# Minibinder contacts on a PD(D/E)XK endonuclease domain

The target is a PD(D/E)XK endonuclease domain-containing protein from Pseudomonadota. The site spans its N-terminus, several strands and their adjoining loops, mixing hydrophobic side chains with lysines and arginines.

Target sequence: MDVKSAQATGNAALHYAAWQLSRKGWNVMTTARNAKGSDLFCVNSDESIKFGVQSKGVSKRGPVGLGSDLNNLRSEWWIVTINAKKDDPVCFILKLEEVKGLCFHSDPAKSKTGVQSYWLQPNQYDQPKFREAWHRLNPENLLPSG

The starting design is a 70-residue minibinder with an N-terminal loop and three helices.

Starting sequence: QDFDFDFDDNFDFDFMDDLADKILDIAKQTSSFEEFQRAMARFLEQVEEYFDEDNLRFFERIYYRAWRKQ

Here is the predicted structure of the unmutated complex.
Amino acid sequence: MDVKSAQATGNAALHYAAWQLSRKGWNVMTTARNAKGSDLFCVNSDESIKFGVQSKGVSKRGPVGLGSDLNNLRSEWWIVTINAKKDDPVCFILKLEEVKGLCFHSDPAKSKTGVQSYWLQPNQYDQPKFREAWHRLNPENLLPSG
Amino acid sequence: QDFDFDFDDNFDFDFMDDLADKILDIAKQTSSFEEFQRAMARFLEQVEEYFDEDNLRFFERIYYRAWRKQ
């Protein structure tokens, strides 16, 4: 199994998302490999807004893995990047609650694999409201109403 | 050998069951683990662009179980 190719794809997606967030004015910090939680942490200049991002990347349009237990998902925001190794990546921006509410459950009681898993699939993340929806991360959309 | 497996459409089904069926069919068509590994490598080349790292690690678990069940 060639895990190195998938790692390169994931790294490309991560750095593309970080570049996009940085050029939009966020201070972006990547986590160490093996760290639990978010892949990126973003803060504005006075630290009044902070959020974590989980990055998922694929070379083509395909399902992304969420693991076997949704309670392990911690990041407030999720960015799924398709075409991650091409000149024209496309990002889908979702909240954690949307990821959990939309995800597909491969239930071990019903599946042929007998293995529990959760997936965010193209028909779930590839929606106009998520597509290149960087505006969802504008400060005015992240501040409490007031 | 071309595998009739299309990831370009919107997924609205348990695609892992379809993958499991394909992997089991490959296991049944091969007579040694070495032959199975080569056939799986060819299959994965056809579908690898749809998989992230977590998918590939999960896939290894299914792969080994499929060979053991045949």
């Amino acid at each position: 199994m060639d895990v190195k190719s998938a790692q390169a794809t994931g790294n490309a997606a991560l750095h593309y998302a970080a570049w996009q967030l940085s050029r939009k004015g966020w201070n972006v910090m990547t986590t160490a490999r093996n760290a639990k939680g978010s892949d990126l942490f973003c803060v504005n200049s006075d630290e009044s807004i902070k959020f974590g991002v989980q990055s998922k990347g694929v070379s083509k349009r395909g399902p992304v893995g969420l693991g076997s237990d949704l309670n392990n998902l911690r990041s407030e925001w999720w960015i799924v990047t398709i075409n991650a190794k091409k000149d024209d990546p496309v990002c889908f921006i979702l909240k954690l609650e949307e990821v959990k509410g939309l995800c597909f459950h491969s239930d071990p009681a019903k599946s042929k694999t007998g293995v529990q898993s959760y997936w965010l699939q193209p028909n779930q993340y590839d929606q106009p409201k998520f597509r290149e929806a960087w505006h969802r991360l504008n400060p005015e959309n992240l501040l409490p109403s007031g | 050998q071309d595998f009739d497996f299309d990831f370009d459409d919107n997924f609205d089904f348990d695609f892992m069951d379809d993958l499991a069926d394909k992997i089991l069919d490959i296991a049944k068509q091969t007579s040694s683990f070495e032959e199975f590994q080569r056939a799986m490598a060819r299959f994965l080349e056809q579908v690898e662009e749809y998989f992230d790292e977590d998918n590939l690690r999960f896939f290894e678990r299914i792969y080994y179980r499929a060979w053991r069940k045949q």

Every structure and binding effect described here is computed, not measured. Each variant is built on and compared with the template, the best design up to that point.

## The binder's loops and flanking helices

Phe51Glu is, in summary, a predicted setback. Binder Phe51, between helices 2 and 3, only grazes target Ala6 and Val58, yet the variant cannot be placed reliably on the target. A charge may be poorly suited to these nonpolar surroundings, or the ring may support the binder's fold.

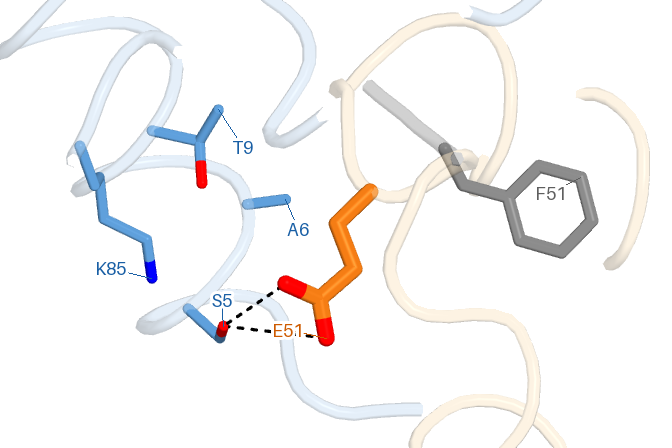
Phe51Glu near target Ser5, Ala6, Thr9 and Lys85, with the old side chain gray, the new one orange and target residues blue. In every panel, a dashed line is a polar contact in that particular model; the text goes by what most predictions agree on, which may be fewer bonds.

Tyr50Arg + Phe51Ile + Asn55Tyr + Glu60Ile is evaluated next, and the predicted effect on binding is unfavorable. In the template, binder Tyr50 rests on target Lys60 and binder Glu60 on target Met1, while binder Asn55 touches target Trp119 and hydrogen-bonds to the Pro63 backbone. No dependable pose emerges, and no single change can be blamed.

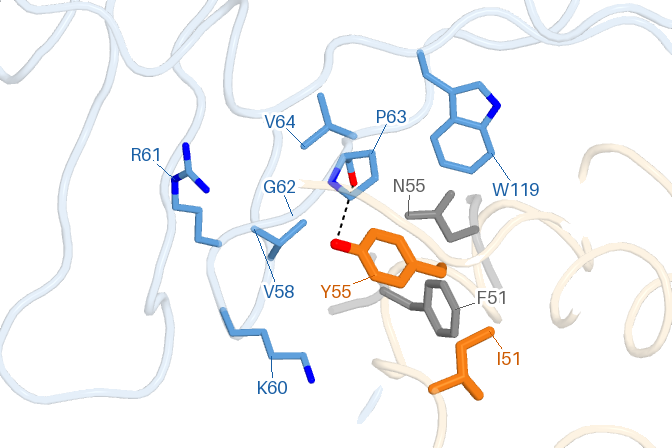
Asn55Tyr and Phe51Ile near target Val58, Pro63, Val64 and Trp119.

For Phe13Leu, the computed change in binding is negligible. This loop position trades a backbone hydrogen bond to target Gln121 for packing on target Phe104, which binder Asp14 stops touching. The ring appears dispensable, and the template stays.

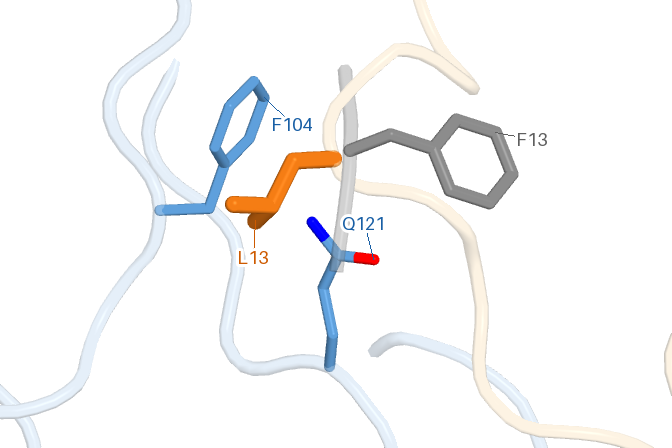
Phe13Leu beside target Phe104 and Gln121.

Modeling suggests that with Asp14Trp + Leu56Met + Arg57Asn + Phe58Ile the binder loses affinity. The changes remove a like-charge pairing between binder Arg57 and target Arg33, but also replace residues that pack on target Phe104, Ala6 and the Val115, Ser117 and Trp119 patch. The resulting pose is too uncertain to show which matters.

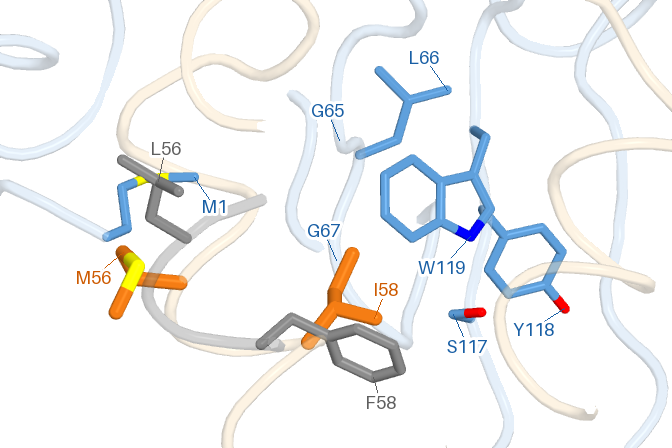
Phe58Ile and Leu56Met near target Met1, Gly65, Ser117 and Trp119.

Phe13Tyr + Glu49Arg gives a binder predicted to be about as tight as the template, which is kept. Binder Tyr13 preserves the backbone bond to target Gln121. Binder Arg49 still packs on target Lys60, but replaces a salt bridge with a like-charge pairing and loses the backbone bonds there. New packing of binder Phe7 on target Gly62 and Pro63 may compensate.

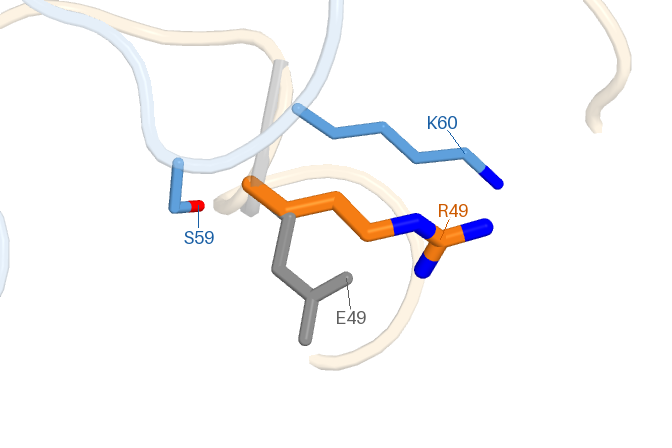
Glu49Arg beside target Ser59 and Lys60.

## Helix 3 and the start of helix 1

Leu56Glu + Phe58Gln amounts to a neutral change in predicted binding and is not adopted. Binder residue 56 moves from target Ala6 to Val3. Binder Gln58 keeps the contact with target Trp119 but gives up Val115 and Ser117, so this patch does not seem to require an aromatic partner.

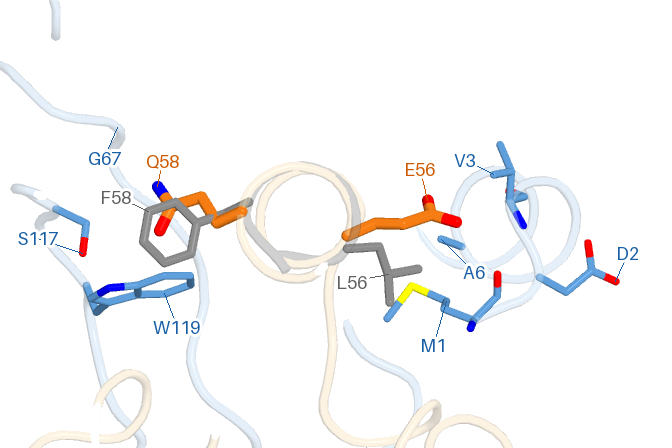
Phe58Gln and Leu56Glu near target Val3, Ala6, Ser117 and Trp119.

When Arg65Leu is assessed, the prediction is again neutral. Binder Arg65 hydrogen-bonds to the backbone of target Thr113 and packs on Val115, whereas leucine only brushes both. These contacts probably contribute little, and the template stands.

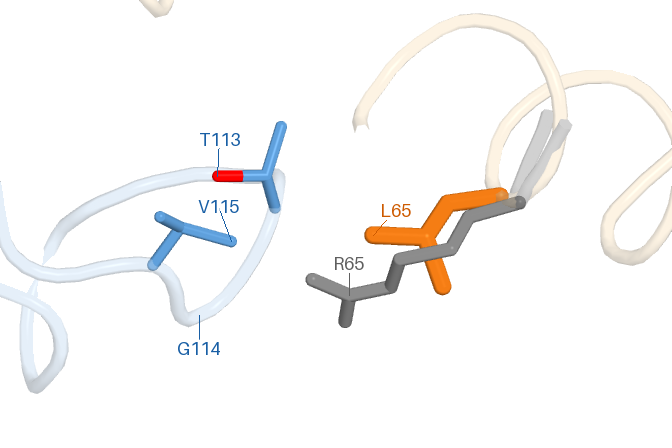
Arg65Leu beside target Thr113, Gly114 and Val115.

With Asp14Thr + Met16His + Leu56Trp + Arg65Thr, predicted binding decreases. The original binder residues touch target Phe104, Trp119, Ala6 and the Thr113 loop, respectively, and the variant has no reliable pose. A more polar residue against Trp119 or a bulky one against Ala6 could be responsible, but neither is isolated.

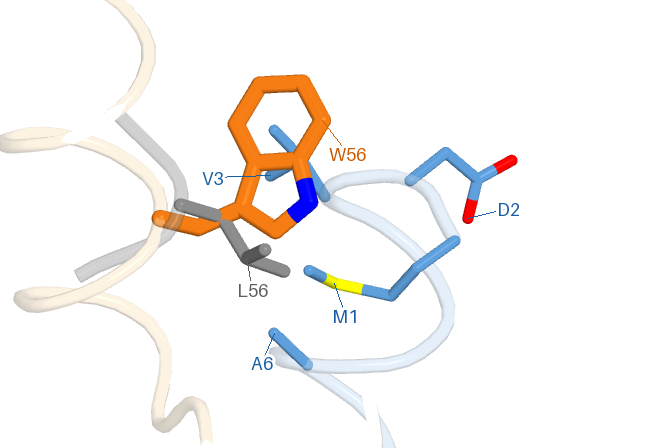
Leu56Trp near target Met1, Asp2, Val3 and Ala6.

Modeling indicates that upon Ile62Leu the binder retains its affinity. Both side chains pack on target Thr113 from helix 3, consistent with a contact that is insensitive to branching. The template keeps isoleucine.

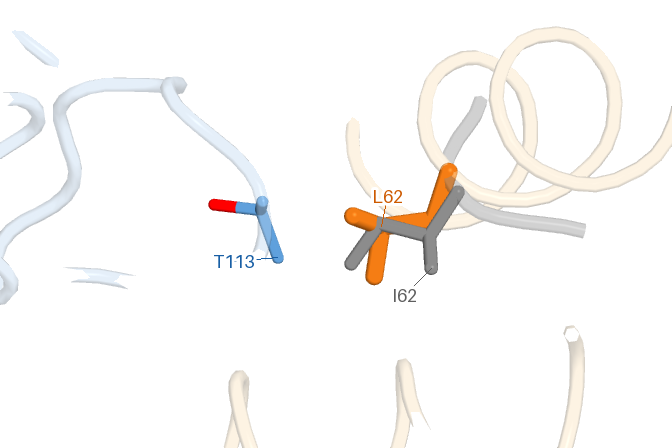
Ile62Leu beside target Thr113.

Asp14Gln + Arg61Tyr yields a binder expected to hold about as tightly as the template, which again stays. Binder Gln14 loses the contact with target Phe104, and binder Phe13 takes it up. Binder Tyr61 packs on target Val115, which the arginine only skims, without a net predicted benefit.

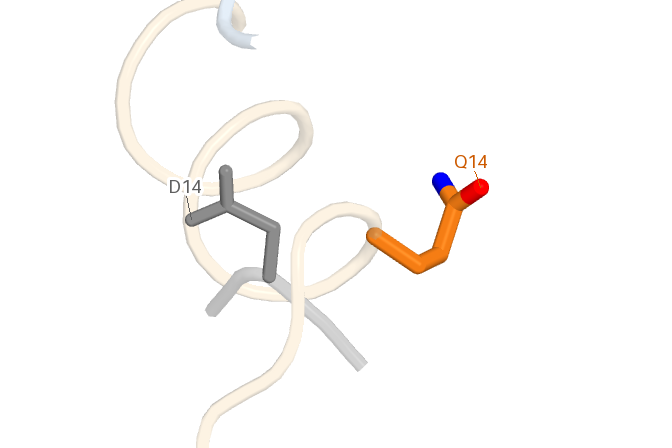
Asp14Gln, with the old binder laid onto the new pose and no target residue close enough to draw.

Met16Val + Asp54Asn + Leu56Glu + Tyr63Ser comes out as a predicted setback, with no trustworthy pose. The changes shorten the binder side chain on target Trp119 and remove the charge that binder Asp54 pairs with target Lys56. Leu56Glu is tolerated in an earlier pairing, and binder Tyr63 has no steady target contact. Losing the salt bridge is a plausible but unproven cause.

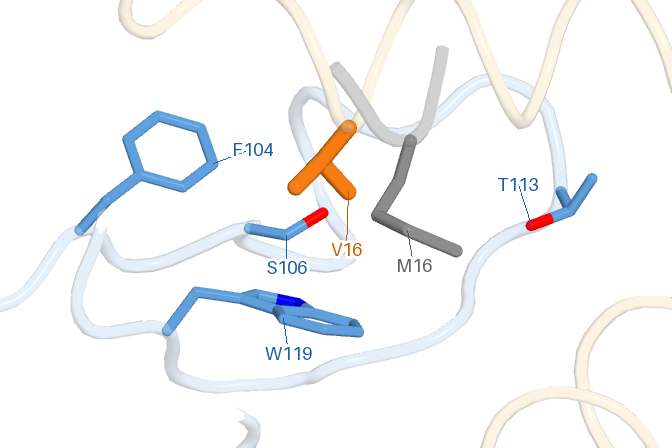
Met16Val near target Phe104, Ser106, Thr113 and Trp119.

## Helices 2 and 3 against the target's strands

Asn55Gly is evaluated alone, and the predicted effect is strongly favorable. Binder Asn55 bonds to the target Pro63 backbone and packs on Trp119, while glycine makes only light contact with target Gly65 and Trp119. Elsewhere, binder Phe11 gains packing on target Phe104 and Trp119, and binder Phe13 on Phe104, as some other loop contacts lapse.

Removing the side chain may relieve crowding against the target's strands and let the binder settle differently. That reading also fits the poorer result of the variant containing Asn55Tyr. The glycine variant becomes the template.

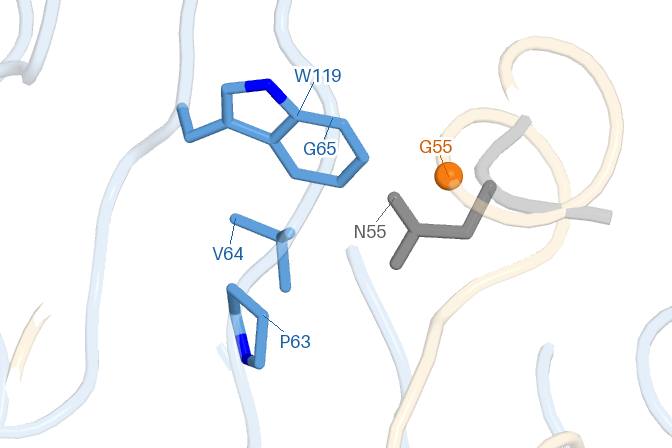
Asn55Gly near target Pro63, Val64, Gly65 and Trp119.

For Thr30Ser + Met40Ala + Tyr50Arg + Phe58Met, computed binding increases, and all four changes are carried forward. Binder Met58 keeps target Ser117 and Trp119, leaves Val115 and reaches Gly65 and Gly67, where a flexible chain may fit better than a ring. Binder Arg50 packs on target Lys60 despite their like charges, and binder positions 30 and 40 make no steady target contact.

The pose also shifts: binder Met16 gains target Pro63, Phe104 and Gln121, while binder Phe11 leaves Pro63, Phe104 and Trp119. The gain belongs to the set as a whole.

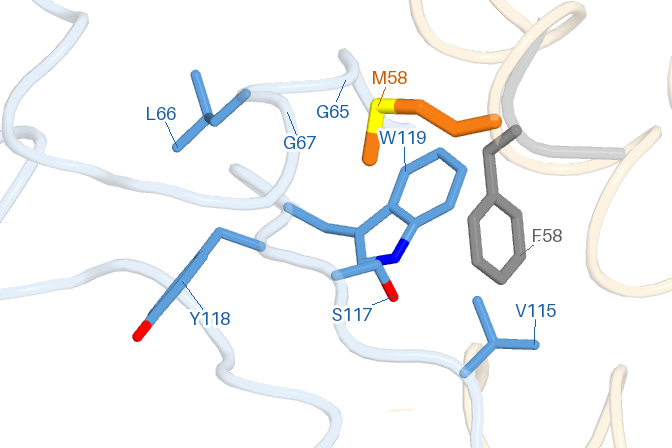
Phe58Met near target Gly65, Gly67, Ser117 and Trp119.

Modeling suggests that with Glu48Ser + Arg61Ser the binder loses much of its affinity, so the template stays. Binder Glu48 packs on target Met1 and Asp2 and hydrogen-bonds to the Asp2 backbone, whereas serine keeps only the Asp2 packing. Binder residue 61 is marginal to the interface before and after. The weakened hold on the target's N-terminus is the likelier cause, although the changes are not separated.

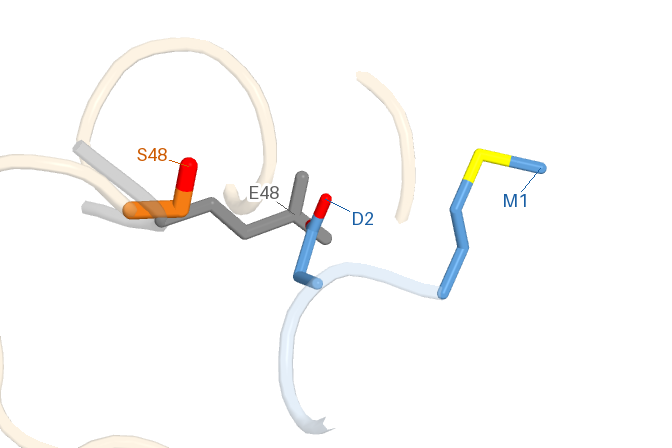
Glu48Ser beside target Met1 and Asp2.

## The loop leading into helix 1

Asp14Pro produces a binder predicted to be about as tight as the template and is not retained. Binder Asp14 now lies only loosely against target Gln121 and Asn123. Proline packs on target Phe104, as does binder Phe13, but the added nonpolar contact brings no clear advantage.

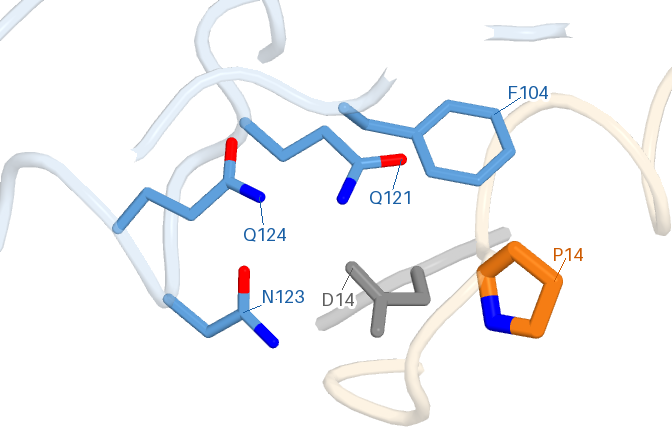
Asp14Pro near target Phe104, Gln121, Asn123 and Gln124.

Phe13Arg + Met16Val is a predicted improvement and becomes the template. Binder residue 13 stays peripheral, brushing target Asn123 in place of Gln121. Binder Val16 gives up target Phe104, keeps Pro63, Trp119 and Gln121, and adds a backbone hydrogen bond to Gln121. Binder Phe11 gains packing on target Arg61 and a backbone bond with Asn123, and binder Asp14 reaches target Phe104.

The shorter valine may let this segment lie closer to the target, although neither change is isolated. Met16Val also appears in an earlier, poorer variant, so any benefit may depend on the pose and the accompanying changes.

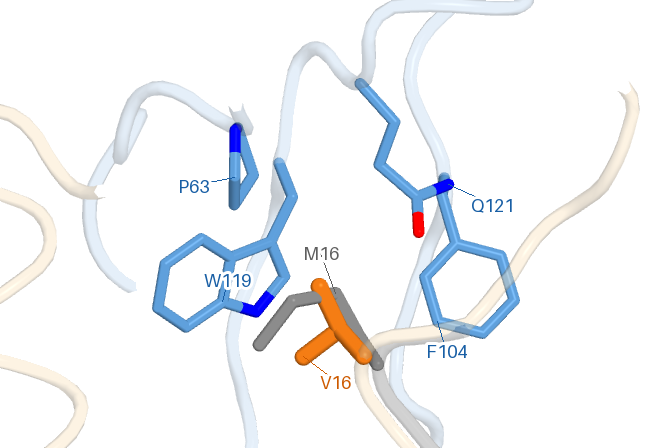
Met16Val near target Pro63, Phe104, Trp119 and Gln121.

## The assembled interface

This last template is the best design overall, with a confidently modeled interface and far better predicted binding than the start. It carries Phe13Arg + Met16Val + Thr30Ser + Met40Ala + Tyr50Arg + Asn55Gly + Phe58Met.

Final sequence: QDFDFDFDDNFDRDFVDDLADKILDIAKQSSSFEEFQRAAARFLEQVEERFDEDGLRMFERIYYRAWRKQ

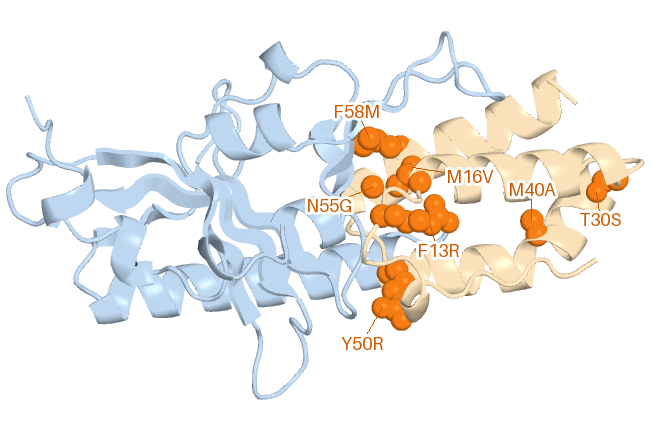
The final complex, with the target pale blue, the binder pale orange and side chains that differ from the start as orange spheres.

The predictions favor nonpolar cover of the surface around target Trp119 and Pro63, supplied by binder Phe15, Val16, Phe51 and Met58. The clearest preference is for glycine at binder position 55, beside that surface. Along its edge, the backbone of binder residues 11, 15 and 16 bonds to target Gln121 and Asn123.

The favored design also places acids against the target's lysines: binder Asp52 and Asp54 at Lys56, and binder Glu49 at Lys60, although that last pairing appears replaceable. A long polar side chain at binder position 48 reaches the target's N-terminal backbone, with binder Leu44, Phe59 and Glu60 packing on target Met1. Binder positions 13, 14, 62 and 65 each tolerate some substitution.

The predictions argue against glutamate at binder position 51. With less certainty, because these changes come in combinations, they also disfavor a bulky residue at 55, a shortened side chain at 48 and loss of the charge at 54.